# Design review: a minibinder against YtcD

The binder covered a largely helical surface of YtcD, a putative bacterial HTH-type transcriptional regulator. Segments far apart in the target's sequence formed this surface, which mixed aliphatic side chains with polar and charged ones.

Target sequence: MDMPTPPDAASADCRGVSEILNRVGDKWTMQVVVALRDRPRRFNELKRQVAGISQQMLTRTLKTLERDGMVERTVCATTPPQVEYALSELGHSLSEPVRQLAQWAVTHLATIHDNRLRYDTNR

Starting design, a 91-residue minibinder: GLAEERRRLVRELRAFDARHDAKDDEANEIRREIRRLERQGPAAAEAVRRLERRLIAVQLIMIVLVIALLALHILIEQADRRLARQRRRNQ

Predicted complex (target, then binder):
């Protein structure tokens, strides 16, 4: 007689992993994160930087990132007040590996292509 | 030339963008089904676990598509810089 197995770490890992992958797999989230990599930006700067993003989508994306602690929203005491968005330390830890992998692919495209031609020619 | 290569890269960007949106729709459908089954209580627990594993697989595909989109944006930016240099030389 088999007793039900209590929930294990693998089951909890699946739910938790899925929630994290939801951010990395979201095109608007990652484009906004990458756009903030080098400096803080105001909303309209981000909208111009992230090609094709709507105002509604950018607002939603920034709120999600703020809730996750990946983006920090600062209200500058100017007249009128100005809002800036910046990556937190957590946001930087996400943006860097993803950007580096995309850059790796771009940087080595020609080398990999030449290697494939040599392999295919020798078969 | 350079202008045709940029147009080709933009076409590829749009194709990967559409694939990402299709996978996002698939992920959202899986999420809706998980919520439906969870309302049925513990009898559906195995079906939920199976769908959670499916959702992770779809999300991994979506991550690959995001990386491809970022790489294509880099390539388009490079093409734009090369076109700007070409215009300056042709003046």
């Amino acid at each position: 007689m088999d007793m039900p197995t209590p929930p294990d770490a693998a089951s909890a890992d699946c739910r938790g992993v899925s929630e994290i992958l939801n951010r990395v797999g979201d095109k608007w989230t990652m484009q906004v994160v990458v756009a903030l990599r080098d400096r803080p930006r105001r909303f309209n700067e981000l909208k111009r930087q992230v090609a094709g993003i709507s105002q509604q989508m950018l607002t939603r994306t920034l709120k999600t990132l703020e809730r996750d602690g990946m983006v920090e929203r600062t209200v500058c005491a100017t007249t009128p007040p100005q809002v800036e968005y910046a990556l937190s330390e957590l946001g930087h830890s996400l943006s860097e590996p993803v950007r580096q992998l995309a850059q790796w692919a771009v940087t080595h495209l020609a080398t990999i292509h030449d290697n494939r031609l040599r392999y295919d020619t020798n078969r | 030339g350079l202008a045709e290569e940029r147009r080709r890269l933009v076409r590829e960007l749009r194709a990967f963008d559409a694939r990402h949106d299709a996978k996002d729709d698939e992920a959202n459908e899986i999420r809706r089904e998980i919520r439906r089954l969870e309302r049925q209580g513990p009898a559906a627990a195995e079906a939920v676990r199976r769908l959670e594993r499916r959702l992770i697989a779809v999300q991994l595909i979506m991550i690959v598509l995001v990386i491809a989109l970022l790489a294509l944006h880099i390539l388009i930016e490079q093409a734009d810089r090369r076109l700007a240099r070409q215009r300056r030389r042709n003046q």

The binder's second helix laid nonpolar side chains against target L21, V24, G25, M30, V34, L101, A102 and V106. Its first helix supplied polar partners for target R15, N22 and K27. All structures and outcomes here were predicted by computer, and none was confirmed by experiment. Each trial altered the incumbent, the best design up to that point, and was compared with it.

## Trial 1: L83I

Binder L83, late in the second helix, had no consistent contact with the target. Changing it to isoleucine left the modelled interaction about the same, and the incumbent stayed. Isoleucine made no contact either, which probably explains the indifference.

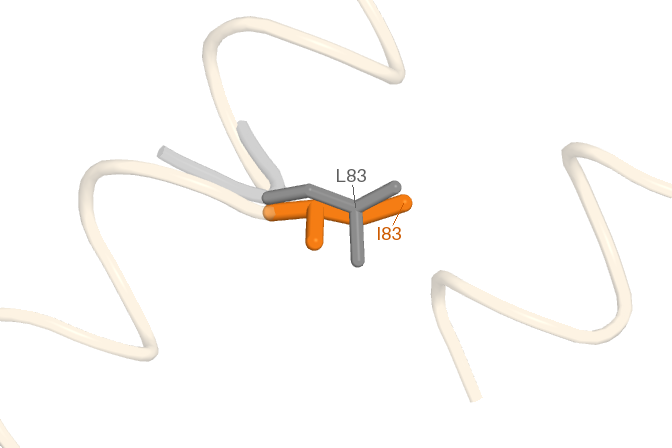
L83I is shown with the old side chain gray and the new one orange; target residues, blue in close-ups, are too distant to appear. Each close-up shows one of several predicted models, with close polar atoms joined by dashes; the text goes by what most predictions agree on, which may be fewer bonds.

## Trial 2: L60A

Alanine replaced binder L60, which rested against target L21. The predicted interaction held level, and the change was not adopted. A60 no longer reached L21, suggesting that this particular contact contributed little.

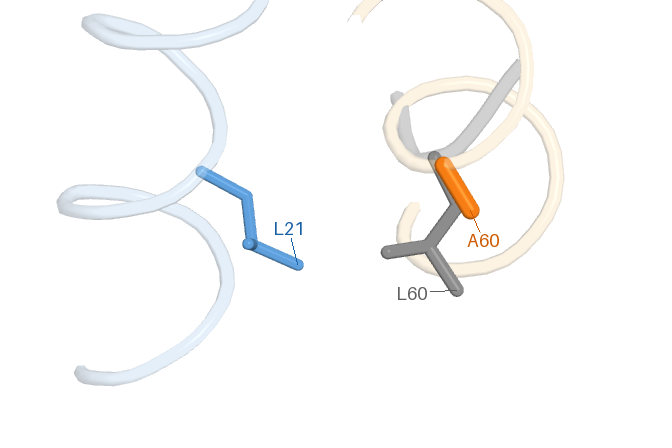
L60A is shown beside target L21.

## Trial 3: I56N, L60F, A71M

In the second helix, binder I56 touched target C14 and S18, L60 touched target L21, and A71 touched target A102. With all three changed, the modelled interaction became far weaker, and the set was discarded. The binder could not be placed reliably, so no new contacts were available to show which change did the harm.

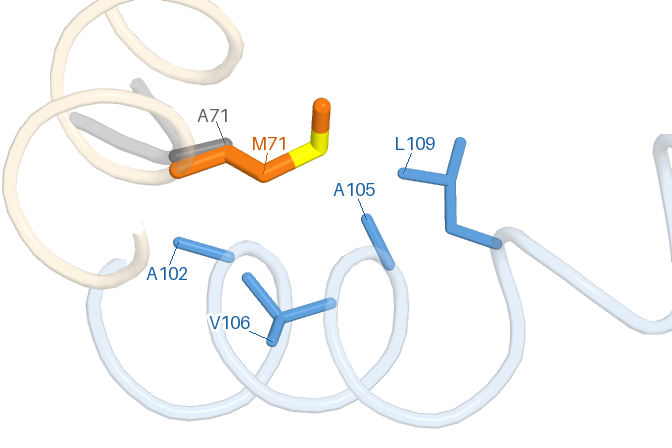
A71M is shown with target A102, A105, V106 and L109.

## Trial 4: H20Y, R31N, I74Y

Binder H20 hydrogen-bonded to the backbone of target G25 and lay against target D26 and K27. Binder R31 hydrogen-bonded to target N22, while I74 covered target A102 and V106. The three changes made no appreciable difference to the computed interaction, so the incumbent remained.

Y20 added a backbone hydrogen bond to target K27, but N31 lost target N22 and Y74 kept only target V106. Binder D17 and M62 also lost packing. Gains and losses may have cancelled.

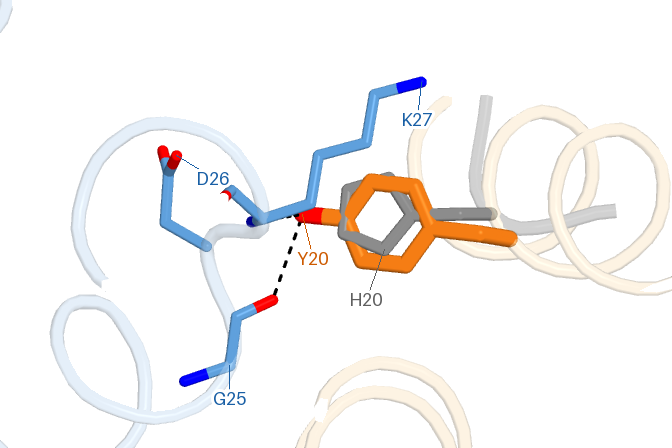
H20Y is shown with target G25, D26 and K27.

## Trial 5: A27K

Lysine replaced binder A27, a first-helix residue with no regular target partner. The modelled interaction grew stronger, and this design became the incumbent. The new lysine lay against target N22 and hydrogen-bonded to it, while binder R31 lost its own bond there. A long side chain ending in a donor apparently served that amide well from this position.

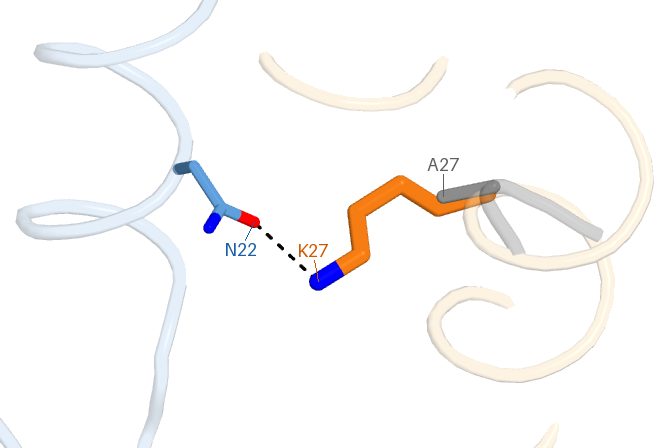
Binder A27K is shown beside target N22.

## Trial 6: V66R

Binder V66 nestled against target G25, K27 and M30. Arginine there weakened the predicted interaction greatly and was rejected. No dependable binding arrangement emerged, but a long cation plausibly fitted badly in a close-packed site beside a target lysine.

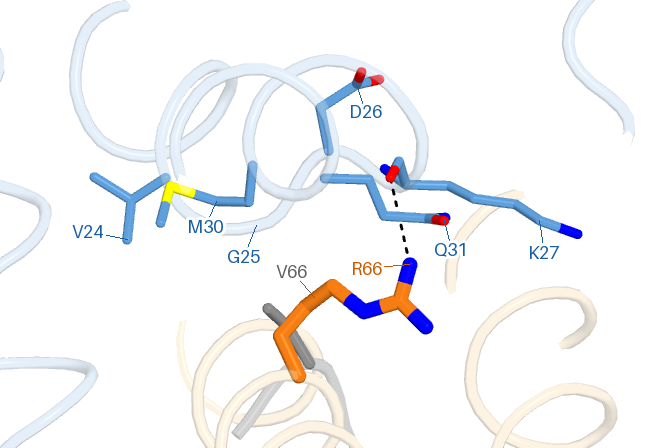
V66R is shown among target V24, G25, D26, K27, M30 and Q31.

## Trial 7: E38V, V66I, A71G

Binder E38 formed a salt bridge with target R15, V66 sat against target G25, K27 and M30, and A71 grazed target A102 and V106. A much weaker modelled interaction followed the changes, and none was kept. The binder's placement became uncertain. Lost charge pairing, crowding by isoleucine and helix loosening by glycine were all possible causes that this trial could not separate.

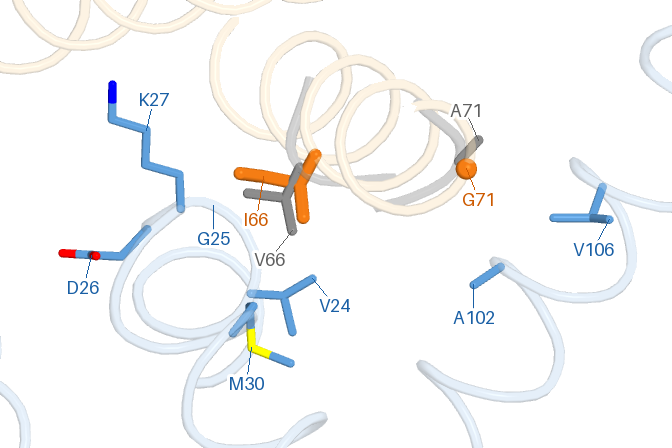
V66I and A71G are shown with target residues including G25, K27, M30, A102 and V106.

## Trial 8: E38R

This change reversed the charge of binder E38, the salt-bridge partner of target R15. The computed interaction weakened, so glutamate stayed. R38 still touched R15, but two positive groups now lay close together, and their repulsion was the likely cost.

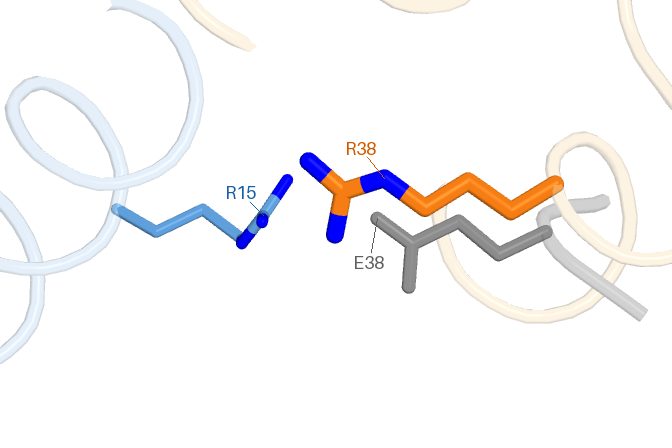
E38R is shown next to target R15.

## Trial 9: I63V

Binder I63, in contact with target L21 and V24, was shortened by one carbon to valine. The result was a stronger modelled interaction and a new incumbent. V63 retained only target V24, and binder R31 regained its hydrogen bond to target N22. The smaller side chain may have let the helices settle better, although the contacts alone did not establish that.

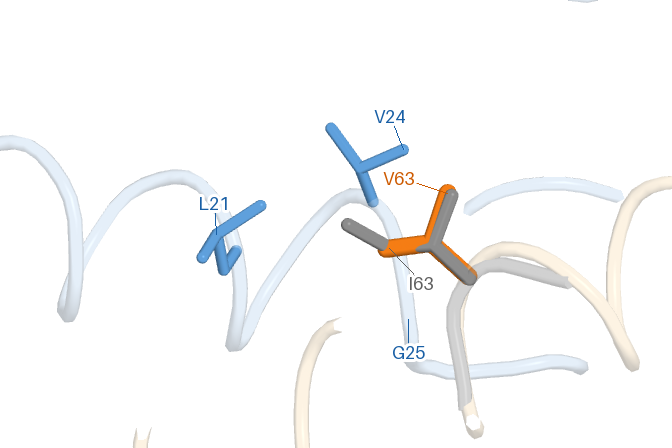
I63V is shown with target L21, V24 and G25.

## Trial 10: V66K

Lysine took the place of binder V66 against target G25, K27 and M30. Predicted binding fell sharply, and valine was retained. The complex had no trustworthy geometry. As with arginine, excess length and positive charge near target K27 were plausible causes.

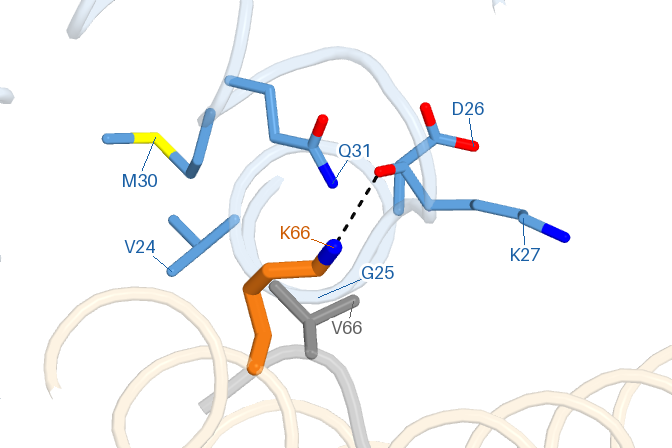
V66K is shown among target V24, G25, D26, K27, M30 and Q31.

## Trial 11: A71M

Binder A71, which rested on target A102, became methionine, this time alone. The modelled interaction got weaker, and the change was dropped. M71 reached target A102, A105 and V106, but binder I67 lost its contact with A102. The added bulk may have propped the helix away from the surface despite touching more of it locally.

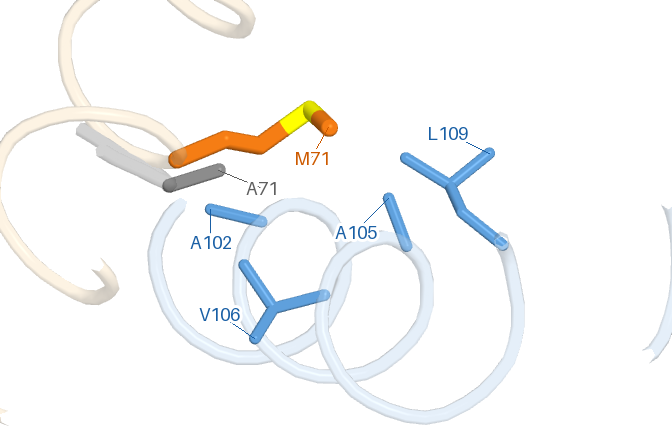
A71M is shown against target A102, A105, V106 and L109.

## Trial 12: L55H, M62Y, I74V

Binder L55 only brushed target S18, M62 lay over target G25, and I74 met target A102, Q103 and V106. Together the changes left the computed interaction far weaker, and the incumbent stood. Without a reliable placement, the loss could not be traced to any one change or contact.

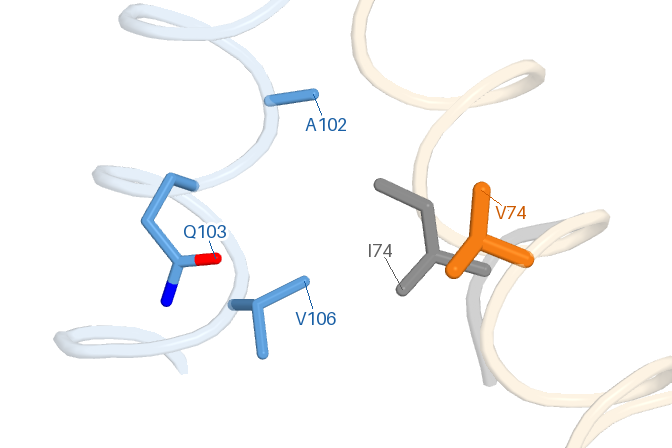
I74V is shown with target A102, Q103 and V106.

## Trial 13: H20N, A71F, I74Y

Binder H20 hydrogen-bonded to the backbone of target G25 and K27. Binder A71 touched target A102, and I74 spanned target A102, Q103 and V106. This combination weakened the modelled interaction and was set aside.

N20 lost the backbone bonds, F71 merely skimmed target A102, and Y74 held only target V106. Binder M62, I67 and L75 lost packing, though L70 gained target M30. Either the missing bonds or displacement by the two rings could have been responsible.

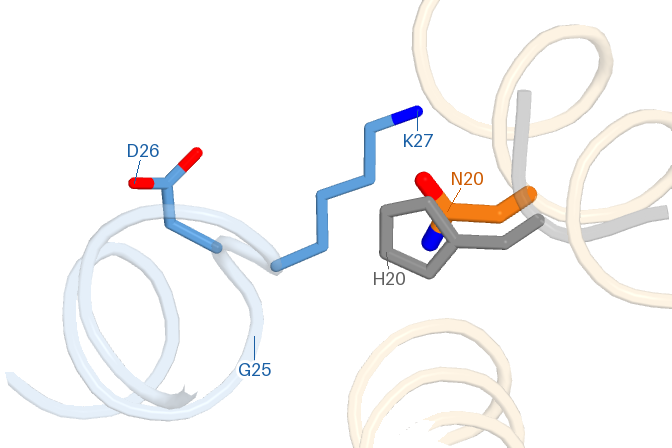
H20N is shown with target G25, D26 and K27.

## Trial 14: E38D, H73L, E77R

In this incumbent, binder E38 no longer had a consistent target contact, E77 had none, and H73 lightly touched target Q31. The predicted interaction strengthened, and all three changes were carried forward. L73 packed against Q31, while D38 and R77 made no lasting contact. Leucine's packing was the most visible explanation, but no variant isolated it.

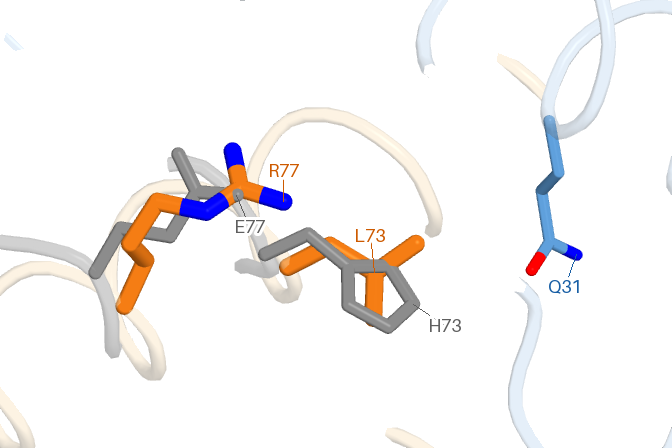
H73L and E77R are shown with target Q31.

## Trial 15: D17N

Asparagine replaced binder D17, which lay against target K27 and formed a salt bridge with it. The modelled interaction was essentially unchanged, and aspartate stayed. N17 hydrogen-bonded to the same lysine, so a neutral acceptor seemed sufficient, perhaps because binder D21 still offered a negative charge.

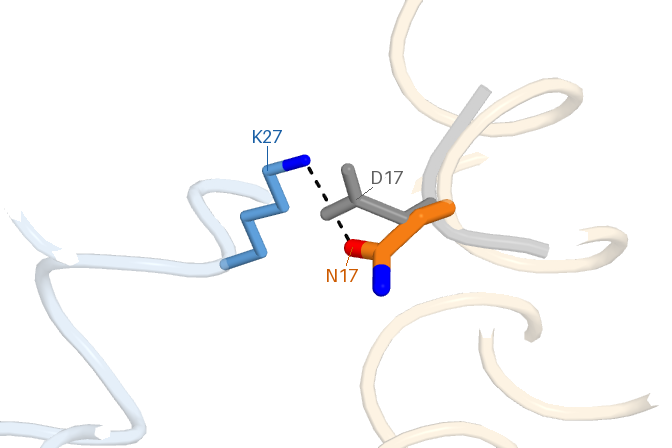
D17N is shown beside target K27.

## Trial 16: A3E, I67F, D80S

Binder A3 and D80 had no regular target partners, whereas I67 fitted against target V98 and L101. The computed interaction came out much weaker, and the set was rejected. No credible arrangement was predicted. Crowding by phenylalanine was the natural suspect, since only that change was at the interface, but it was never tested alone.

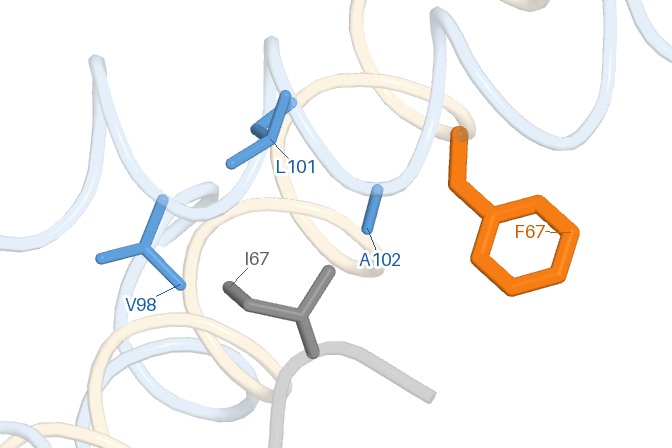
I67F is laid onto the earlier design's pose, with target V98, L101 and A102.

## Trial 17: E52L

Binder E52, then hydrogen-bonded to target S11, became leucine. This single change made the modelled interaction far weaker and was not kept. The binder's position could not be resolved with confidence. Leucine's side chain cannot hydrogen-bond, and it probably suited the polar surroundings of target S11 and R15 poorly.

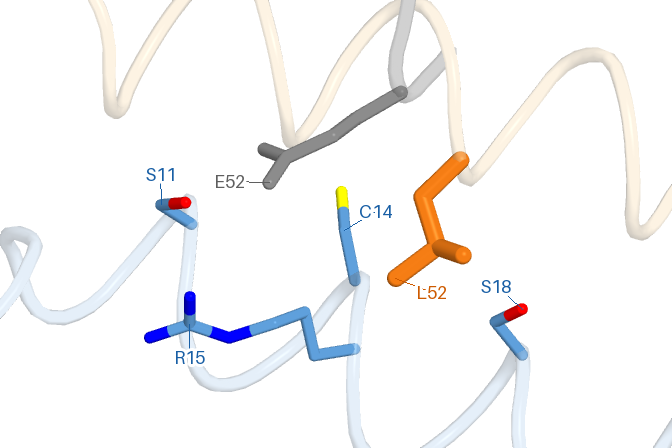
E52L is laid onto the earlier design's pose, with target S11, C14, R15 and S18.

## The final design

The best design came from trial 14 and carried A27K, E38D, I63V, H73L and E77R. Its modelled interaction was far stronger than the starting design's, and its interface was predicted with confidence.

Final sequence: GLAEERRRLVRELRAFDARHDAKDDEKNEIRREIRRLDRQGPAAAEAVRRLERRLIAVQLIMVVLVIALLALLILIRQADRRLARQRRRNQ

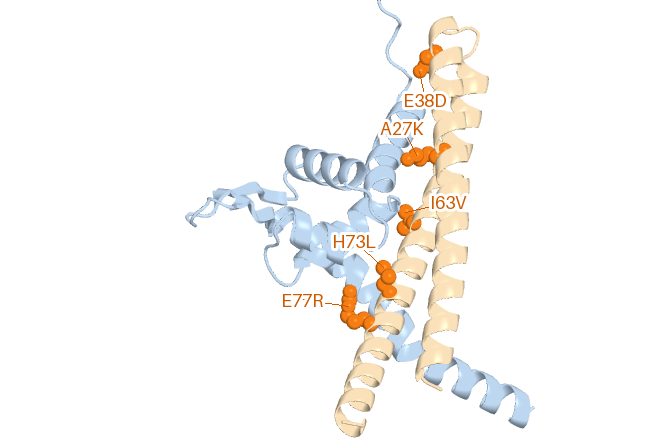
The final complex is shown with the target pale blue, the binder pale orange and the side chains that differ from the start as orange spheres.

## What this target wants from a binder

The predictions favored modestly sized aliphatic side chains along the binder's second helix: V63 on target V24, V66 beside target G25 and M30, and I67 on target V98 and L101. Binder L70, L73, I74 and L75 extended this strip over target Q31, V34, A102 and V106. Smaller residues did better at binder positions 63 and 71, while 60 tolerated alanine and 83 isoleucine.

Around that strip, the predictions favored polar partners. Binder D17 and D21 paired with target K27, although asparagine sufficed at 17, and binder H20 hydrogen-bonded to the adjacent backbone. Binder K27 met target N22, binder Q59 met target S18, binder E52 met target S11, and binder R49 paired with target D8.

The clearest things to avoid, judging by the predictions for single changes, were long cations at binder position 66, methionine at 71, leucine at 52, and positive charge at 38 facing target R15. Aromatic rings at binder positions 62, 67 and 71 appeared only in combinations with weaker modelled binding, so the case against them remained less certain.